Tuning an antibody Fv against Intracellular protease 1, round by round

The target is Intracellular protease 1 (Intracellular protease I).

Target sequence: MKKVMILIENLFDEQELIYPYHRLREDFEVVLVGSKKDEAYKSKAGFSLKSDLASEEINPEEYEALFIPGGFSPDYMRRTEATVNLVKMFIKTGKPVAAICHGPWMLASADAIKDKEVTSFFSIKNDMIHAGGIWIDKEVVVSDNILTSRNPGDLPALMKKIVEMI

Starting antibody Fv, heavy chain then light chain, each numbered sequentially from 1: VH: QVQLQQPGAELVQPGTSVRLSCKASGYTFTEYFMHWVKQRPGQGLEWIGEIYPKLGRANYNEKFKTKATLTVDKSSSTAYMQLSSLTSEDSAVYYCTRERSVTNYFAYWGQGTLVTVSA VL: DIQMTQSPASLSASVGETVTITCRASGNIYKSLAWYQQKQGKSPQLLVYNAKRLADGVPSRFSGSESGTQYSLKINSLQPEDFGSYYCQHHRKLPLTFGSGTKLELK

Predicted starting complex, target first:
Amino acid sequence: MKKVMILIENLFDEQELIYPYHRLREDFEVVLVGSKKDEAYKSKAGFSLKSDLASEEINPEEYEALFIPGGFSPDYMRRTEATVNLVKMFIKTGKPVAAICHGPWMLASADAIKDKEVTSFFSIKNDMIHAGGIWIDKEVVVSDNILTSRNPGDLPALMKKIVEMI
Amino acid sequence: QVQLQQPGAELVQPGTSVRLSCKASGYTFTEYFMHWVKQRPGQGLEWIGEIYPKLGRANYNEKFKTKATLTVDKSSSTAYMQLSSLTSEDSAVYYCTRERSVTNYFAYWGQGTLVTVSA
Amino acid sequence: DIQMTQSPASLSASVGETVTITCRASGNIYKSLAWYQQKQGKSPQLLVYNAKRLADGVPSRFSGSESGTQYSLKINSLQPEDFGSYYCQHHRKLPLTFGSGTKLELK
């Protein structure tokens, strides 16, 4: 069975992690990847989930896709150098990478936005533009192997598209 | 100004190993993947592999997995490629090259090192 | 792995002529294609990336285009410095592969 990753950190948006988590489990083995192994992380609403592995343990070749949920959690993710390096390395494989809401902050930290069409939560539009991206207001923006979306309302379209690309 | 400095030539014996160097300057060495490309005389270009200097982690073209070993010395901003068990098929120009960003296309090239494997 | 089929292998042209070189990818590379120029005894130089974006300092007589999995490099009004070899390269995913090259010679 193909394996896929979802990043997890404190203050994740529960819709943007939990829905993709269970949707991807219909077809794939889903691994939650945090800054630490077996660590509990709390959503914005206090919902708790444990990571399966730490970013530093990941071999990108073993995985078929990467999903980056939003909330405020991408701000914590980008503080962890191993997580930024994982995102950078995984993008290089050409396999699907999806980022929703504030998740595109991780793409900017990985230096992966330049000259690409992307979207994001509206409040970080200028961050995407200053990272060299072309910001598009659409529910799913696909650029190369990178998929981006704006908010939880975009999740059905985003998940349909990433599953199609795996 | 990004510069990648390579020695011009290496003359080596069959069955031995050689370590090629690529000294980088003009940028933060650890933040960009370094790639290596082979060109035999009168032939095209072959991608050998890449290394992420921050982690020392390399990805190889399967064709070169047992031939080439990529390493870095972060303190001297130098990338290395060791070629092992040299044969005449290894006689070529070897380039180090840096991608523009996380992009897999090559904006900056060294001048290449001509490796000659003589009998 | 994605293979790049480049044509022609060689091409003779005069200064002032317009030439086109093509590469076809064996799979969808989503416009992730670069073109390089290599002059005799020199390292390759990036001309085009993302199928049609000119690298810094590249003259506007160079242009890239694409249709499906076929990609083209067009050189309008050839100059003496344009003679040499040209290579395409996909940058979609690892492993990276190059076309076999096109040698552009003065007629």
């Amino acid at each position: 069975m193909k394996k896929v990753m979802i990043l997890i950190e404190n203050l994740f948006d529960e819709q943007e992690l939990i829905y993709p988590y269970h949707r991807l489990r219909e077809d794939f083995e889903v691994v939650l990847v945090g800054s630490k192994k077996d660590e509990a992380y709390k959503s914005k609403a206090g919902f708790s989930l444990k990571s399966d592995l730490a970013s530093e343990e990941i071999n990108p070749e073993e995985y078929e896709a990467l999903f980056i949920p939003g909330g405020f959690s991408p701000d914590y993710m980008r503080r962890t150098e191993a997580t930024v390096n994982l995102v950078k390395m995984f993008i290089k494989t050409g396999k699907p990478v999806a980022a929703i809401c504030h998740g595109p902050w991780m793409l900017a930290s990985a230096d992966a936005i330049k000259d690409k069409e992307v979207t994001s939560f509206f409040s970080i539009k200028n961050d995407m533009i200053h990272a060299g991206g072309i910001w598009i207001d659409k529910e799913v923006v696909v650029s190369d192997n990178i998929l981006t979306s704006r908010n939880p309302g975009d999740l059905p379209a985003l998940m349909k598209k990433i599953v199609e690309m795996i | 100004q990004v510069q990648l400095q390579q020695p011009g030539a290496e003359l080596v014996q069959p069955g031995t190993s050689v370590r090629l160097s690529c000294k980088a300057s003009g940028y933060t060495f650890t933040e960009y993947f370094m790639h290596w490309v082979k060109q035999r005389p009168g032939q095209g270009l072959e991608w050998i592999g890449e290394i992420y200097p921050k982690l020392g982690r390399a990805n190889y073209n399967e064709k070169f997995k047992t031939k080439a070993t990529l390493t870095v010395d972060k303190s001297s901003s130098t990338a290395y490629m060791q070629l092992s068990s040299l044969t005449s098929e290894d006689s070529a120009v070897y380039y180090c090259t840096r991608e523009r960003s996380v992009t897999n296309y090559f904006a900056y090239w060294g001048q290449g090192t001509l490796v000659t494997v003589s009998a | 792995d994605i293979q790049m089929t480049q044509s022609p292998a060689s091409l003779s042209a005069s200064v002032g002529e317009t030439v086109t070189i093509t590469c076809r990818a064996s799979g969808n590379i989503y416009k992730s294609l670069a073109w390089y120029q290599q002059k005799q005894g020199k390292s390759p130089q990036l001309l085009v990336y993302n199928a049609k974006r000119l690298a810094d300092g590249v003259p506007s007589r160079f242009s890239g285009s694409e249709s499906g999995t076929q990609y083209s490099l067009k050189i309008n009004s050839l100059q003496p410095e344009d003679f040499g070899s040209y290579y395409c390269q996909h940058h979609r995913k690892l492993p990276l592969t190059f076309g076999s090259g096109t040698k552009l010679e003065l007629k």

Structures and outcomes here are all computed: a model scores predicted interfaces to estimate each change in binding, and nothing has been measured.

Round 1. The mutations are heavy Ser101→Ile in CDR-H3 and light Leu94→Arg in CDR-L3, and the pair ranks higher than the starting design, so both are carried forward. Heavy Ser101 has only slight contact with the target's Asp111, whereas Ile101 rests against Asp111, Ala112 and Lys114. Light Leu94 hardly meets Lys92 and Thr93; Arg94 forms a salt bridge with the target's Glu61 and lies against Thr93. A larger nonpolar side chain and a new charge pair plausibly both help, but this round can't divide the credit.

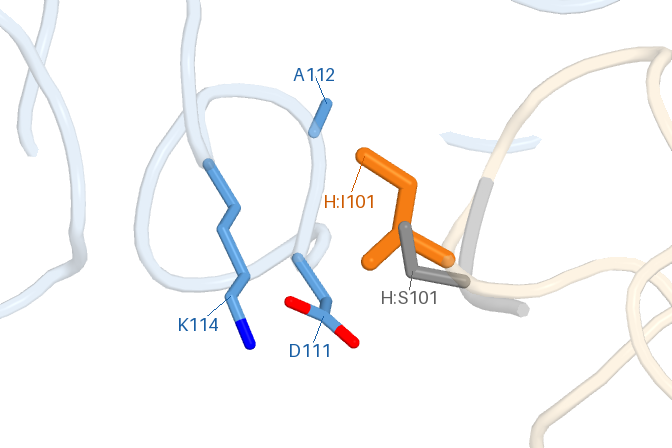
Heavy Ser101→Ile with the target's Asp111, Ala112 and Lys114; the old side chain is gray, the new one orange and the target blue. In every panel, a dashed line is a polar contact in that particular model; only those that persist from model to model count as bonds in the text.

Round 2. Heavy Tyr32→Asn (CDR-H1) and heavy Lys54→Arg (CDR-H2) together rank lower, and the incumbent stays. Tyr32 hydrogen-bonds to the target's Asp111, while Asn32 has no lasting contact. Arg54 keeps the salt bridge with Glu81 that Lys54 makes, and is no longer close to the like-charged Lys88. The lost Asp111 bond is the likelier cause, though the two mutations were never separated.

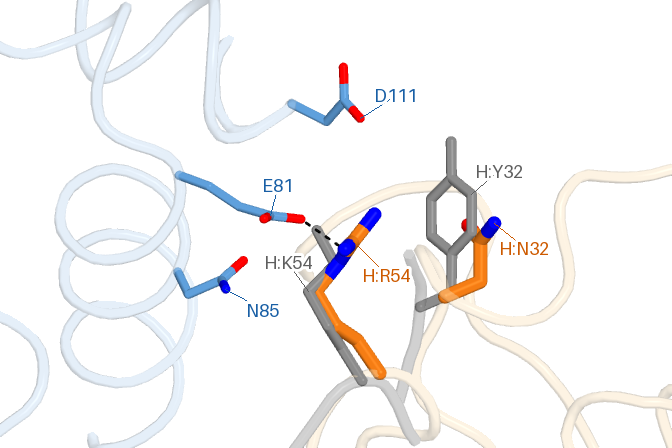
Heavy Tyr32→Asn and Lys54→Arg with the target's Glu81, Asn85 and Asp111.

Round 3. With heavy Tyr52→Ser (CDR-H2) and light Ser32→Tyr (CDR-L1), the design ranks far lower and is dropped. In the incumbent, heavy Tyr52 hydrogen-bonds to the target's Asn85 and covers Asn85, Lys88 and Met89; light Ser32 hydrogen-bonds to Asp144. The model can't place the variant reliably, so its new contacts are unknown. Serine is probably too small to replace the tyrosine's broad contact, but the light-chain change may contribute too.

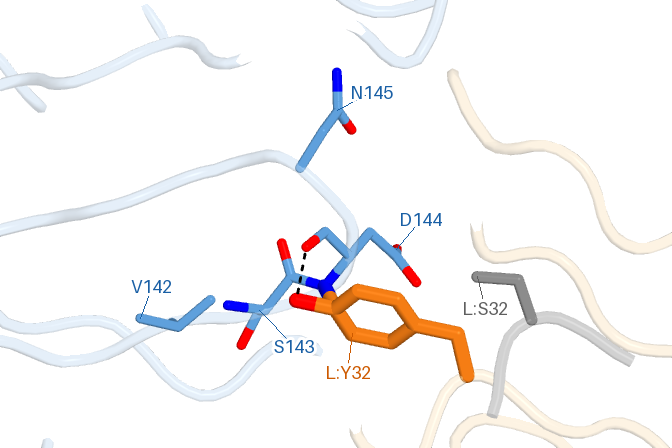
Light Ser32→Tyr with the target's Val142, Ser143, Asp144 and Asn145.

Round 4. Heavy Val102→Ala, in CDR-H3, ranks lower than the incumbent and is not kept. Val102 nestles against the target's Lys88, Lys92 and Asp111. Ala102 loses all three of those side-chain contacts and touches Ala112 instead, while the backbone-to-backbone hydrogen bond with Asp111 survives. This is a single mutation, so the drop belongs to it, and the likely reason is simply a smaller nonpolar surface.

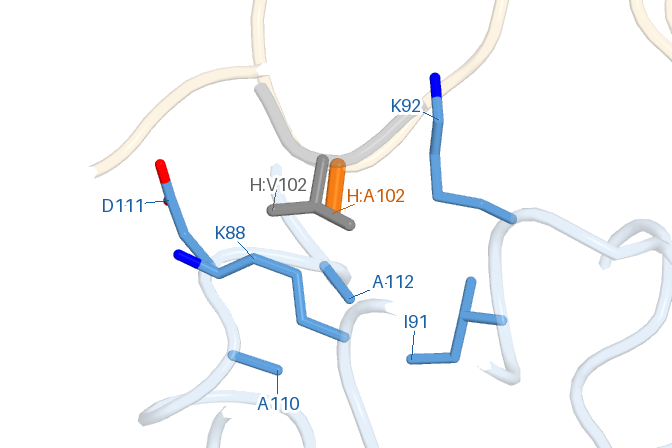
Heavy Val102→Ala with the target's Lys88, Ile91, Lys92, Ala110, Asp111 and Ala112.

Round 5. Heavy Lys54→Leu (CDR-H2) and heavy Thr103→Ile (CDR-H3) send the design far lower, so the incumbent stands. Lys54 pairs with the target's Glu81, and Thr103 hydrogen-bonds to Lys92 through its backbone. No dependable placement exists for the variant. Leucine has no charge to offer Glu81, which may explain part of the fall; what Ile103 does can't be told from this pairing.

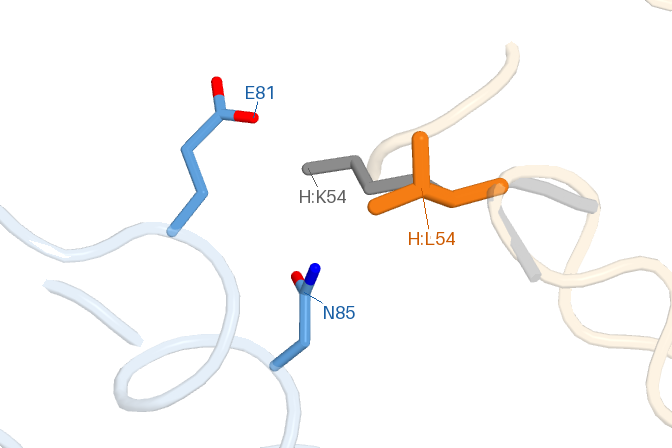
Heavy Lys54→Leu with the target's Glu81 and Asn85.

Round 6. Heavy Leu55→Phe, in CDR-H2, ranks far lower, and leucine stays. Leu55 sits against the target's Met89; Phe55 still does, and reaches Asn85 as well. Elsewhere, heavy Tyr32 loses its hydrogen bond to Asp111 and Ile101 its contact with Ala112. Perhaps the bulkier ring disturbs its neighbors, since the contacts at position 55 itself don't account for the result.

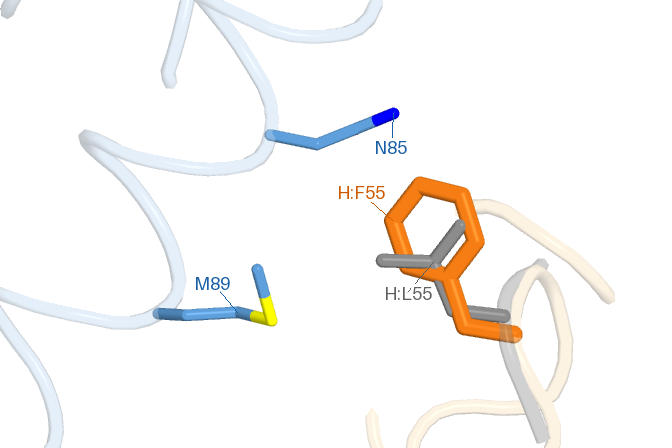
Heavy Leu55→Phe with the target's Asn85 and Met89.

Round 7. Heavy Arg100→Leu, in CDR-H3, ranks higher and becomes part of the incumbent. Arg100 has a salt bridge with the target's Asp115, but it also lies against Lys114, which carries the same charge. Leu100 makes no lasting contact with the target at all. The gain therefore can't come from new contacts at this position; relief from the repulsion near Lys114 is a plausible reason.

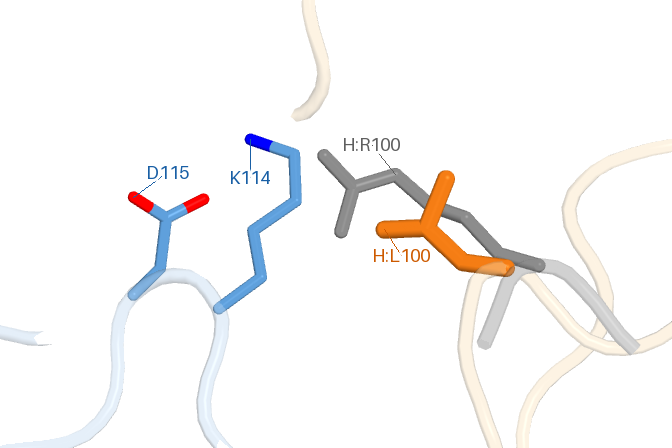
Heavy Arg100→Leu with the target's Lys114 and Asp115.

Round 8. Heavy Ile101→Ser and light Arg94→Leu put back the starting residues at both positions, and the design ranks far lower; neither is kept. Ser101 barely reaches the target's Asp111, and Leu94 gives up the salt bridge with Glu61. Heavy Glu31, Tyr32 and Thr103 also lose hydrogen bonds to Lys88, Asp111 and Lys92. A few new contacts appear, including light Tyr30 against Asp144, without rescuing the prediction. Losing the Glu61 charge pair likely matters, but the shares remain mixed.

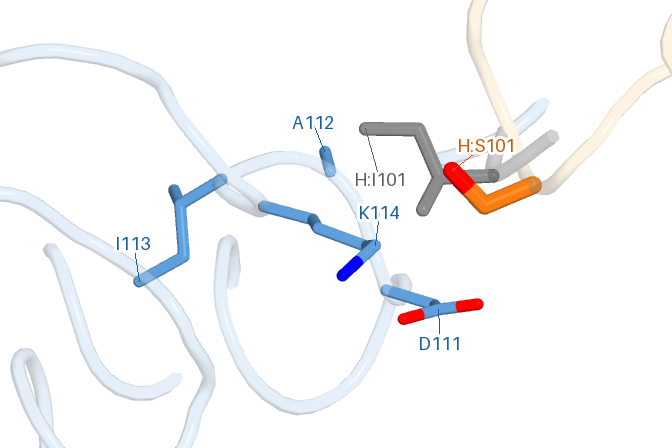
Heavy Ile101→Ser with the target's Asp111, Ala112, Ile113 and Lys114.

Round 9. Heavy Leu55→Gln ranks lower, so the incumbent is unchanged. Gln55 stays in contact with the target's Met89, just as Leu55 does, and heavy Val102 even gains contact with Asp111. The listed contacts thus don't show a loss. A polar side chain is probably a poorer partner than leucine for the nonpolar Met89.

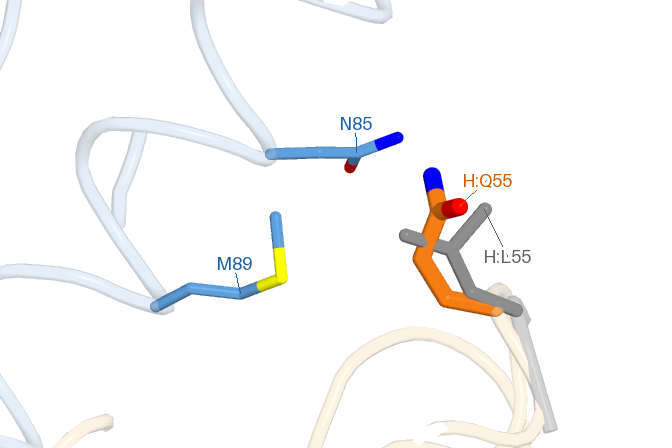
Heavy Leu55→Gln with the target's Asn85 and Met89.

Round 10. Heavy Phe33→Leu (CDR-H1) and light Ser32→Phe (CDR-L1) rank far lower as a pair, and both are discarded. In the incumbent, Phe33 lies against the target's Met89 and Lys92, and light Ser32 hydrogen-bonds to Asp144. The variant has no trustworthy placement. Phenylalanine's side chain can't hydrogen-bond to Asp144, a possible factor, but the cost of each mutation stays unknown.

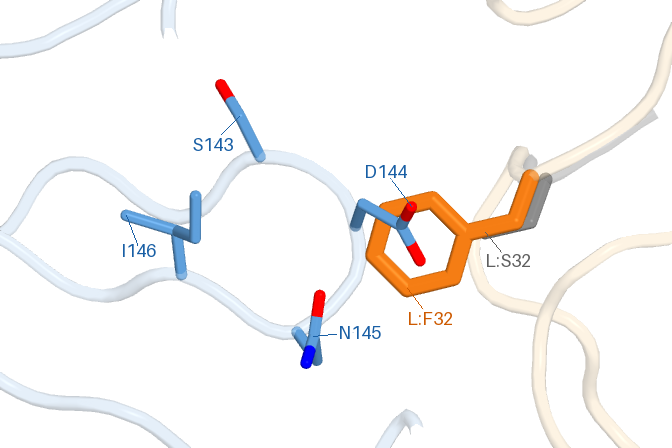
Light Ser32→Phe, laid onto the earlier design's pose, with the target's Ser143, Asp144, Asn145 and Ile146.

Round 11. Light Arg94→Leu, now on its own, ranks far lower, and arginine remains. The salt bridge with the target's Glu61 disappears, leaving Leu94 in slight contact with Lys92 and Thr93. Nearby, light Arg92 also loses its salt bridge with Asp144 and its contact with Asn145. Because nothing else is mutated, this round ties a large predicted penalty to losing Arg94, most simply through the missing charge.

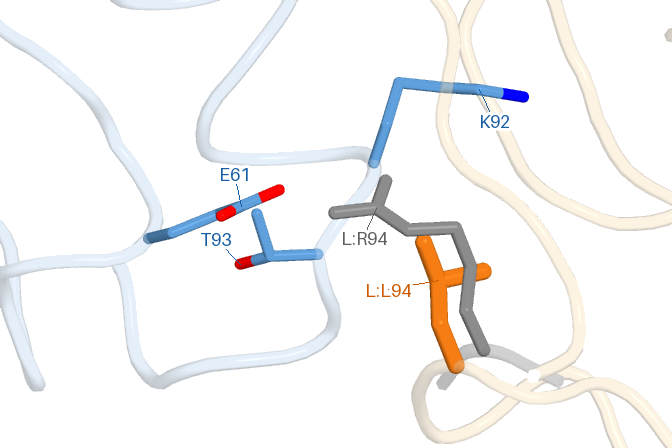
Light Arg94→Leu with the target's Glu61, Lys92 and Thr93.

Round 12. Heavy Leu55→Phe returns, this time alongside Leu100, and ranks lower; the incumbent keeps Leu55. Phe55 again touches the target's Asn85 as well as Met89. Heavy Lys54 gains a hydrogen bond to Asn85, but Tyr52 loses its contact with Lys88, and heavy Glu31 comes near the like-charged Glu81. As before, the larger ring may unsettle its surroundings more than its extra contact repays.

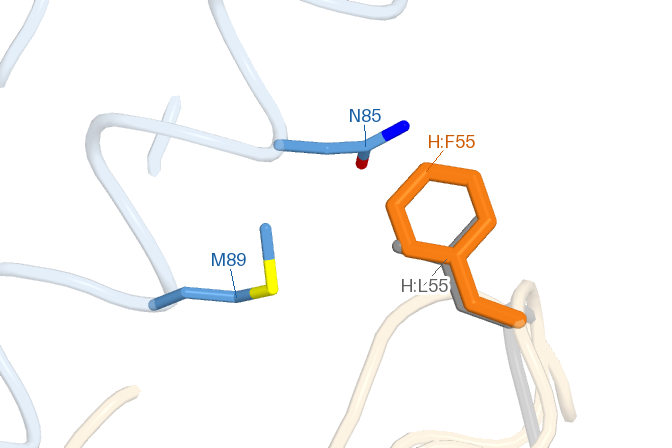
Heavy Leu55→Phe, tried with Leu100 present, with the target's Asn85 and Met89.

Round 13. Light Arg94→Lys ranks lower, though not as far down as leucine at the same position, and it isn't adopted. Lys94 hydrogen-bonds to the backbone of the target's Lys92 rather than pairing with Glu61. Light Arg92 again loses its salt bridge with Asp144. Keeping a positive charge is apparently not enough; the contact with Glu61 seems to matter, and only arginine makes it here.

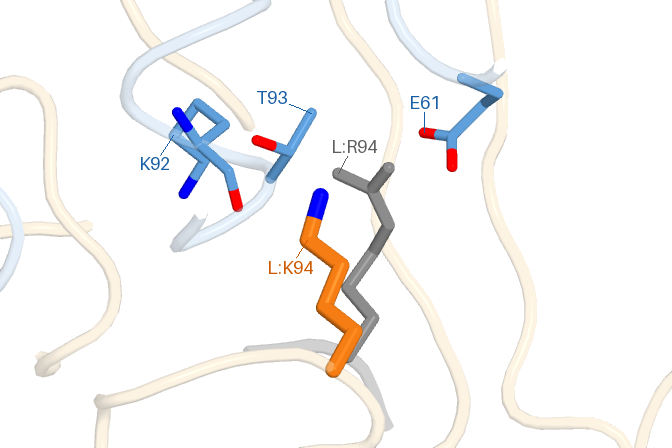
Light Arg94→Lys with the target's Glu61, Lys92 and Thr93.

Round 14. Heavy Glu31→Trp (CDR-H1) and heavy Glu99→Tyr (CDR-H3) rank far lower together, and the incumbent holds. Glu31 has a salt bridge and a backbone hydrogen bond to the target's Lys88, and Glu99 has a salt bridge with Lys92. The variant can't be placed with confidence. Two acids facing lysines are lost at once, a reasonable suspect, but the pair doesn't reveal which one counts.

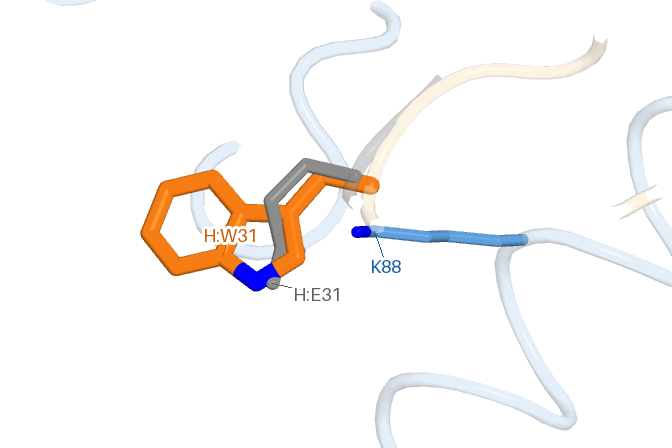
Heavy Glu31→Trp, laid onto the earlier design's pose, with the target's Lys88.

Round 15. Heavy Glu31→Phe ranks higher and joins the incumbent. The salt bridge with the target's Lys88 goes, but the backbone hydrogen bond to Lys88 stays, and the ring rests against Lys88, Ala110 and Asp111. Heavy Tyr52 also gains a hydrogen bond to Lys88. The aromatic surface seems to repay the lost charge, which leaves round 14's fall hard to pin on losing Glu31's charge alone.

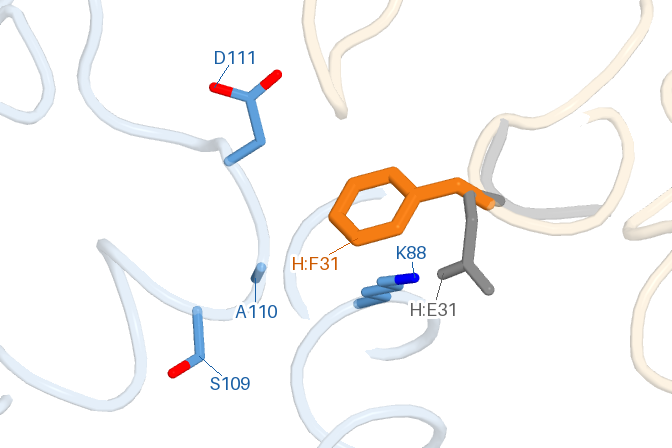
Heavy Glu31→Phe with the target's Lys88, Ser109, Ala110 and Asp111.

Round 16. Heavy Tyr32→His and light Ser32→Arg rank far lower as a pair, and neither is kept. His32 has no lasting contact, so the hydrogen bond to the target's Asp111 is gone. Light Arg32 gains a salt bridge with Asp144 but comes close to the like-charged Lys116. Heavy Phe31 also loses its contacts with Ala110 and Asp111. The missing Tyr32 contact and the new repulsion could each contribute.

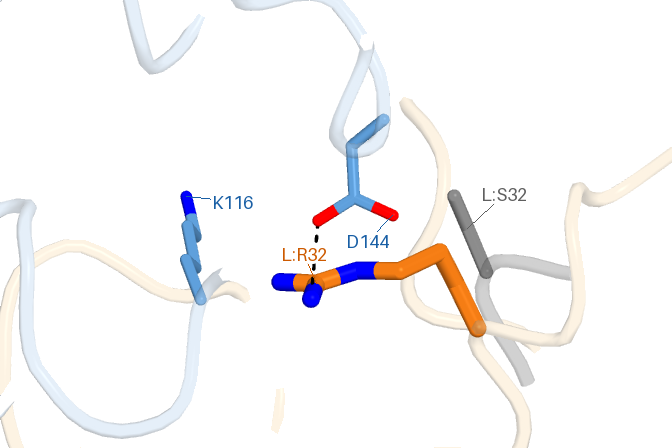
Light Ser32→Arg with the target's Lys116 and Asp144.

The overall best is therefore the round 15 design, with heavy Glu31→Phe, Arg100→Leu and Ser101→Ile plus light Leu94→Arg. It is predicted to rank far above the start.

Final sequence: VH: QVQLQQPGAELVQPGTSVRLSCKASGYTFTFYFMHWVKQRPGQGLEWIGEIYPKLGRANYNEKFKTKATLTVDKSSSTAYMQLSSLTSEDSAVYYCTRELIVTNYFAYWGQGTLVTVSA VL: DIQMTQSPASLSASVGETVTITCRASGNIYKSLAWYQQKQGKSPQLLVYNAKRLADGVPSRFSGSESGTQYSLKINSLQPEDFGSYYCQHHRKRPLTFGSGTKLELK

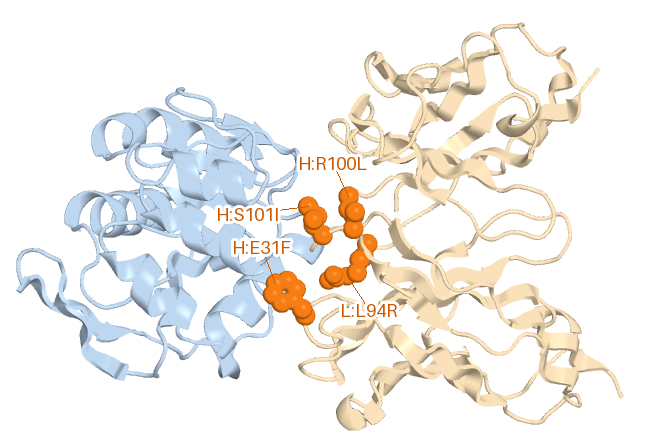
The whole final complex, with the target pale blue, the binder pale orange and the side chains that differ from the start shown as orange spheres.

What does this target want from a binder? The predictions favor a heavy chain that meets Lys88 and Lys92 with both acids and aromatics. Glu50 and Glu99 pair with Lys92, while Phe31, Phe33 and Tyr52 supply broad contact; of these, only Phe31 is supported by a mutation tested alone. Tyr32 looks worth keeping for Asp111, though both replacements came with other changes. Position 54 suits a positive charge facing Glu81. Position 55 favors leucine over glutamine or phenylalanine, and position 102 valine over alanine. Ile101 looks useful, but was only ever tested together with light position 94. On the light chain, Arg94 is the clearest need, because leucine and lysine each rank lower alone. Ser32 is the safer choice beside Asp144, with the doubt that every replacement was paired. Avoid placing positive charge near Lys114, and be wary of it near Lys116.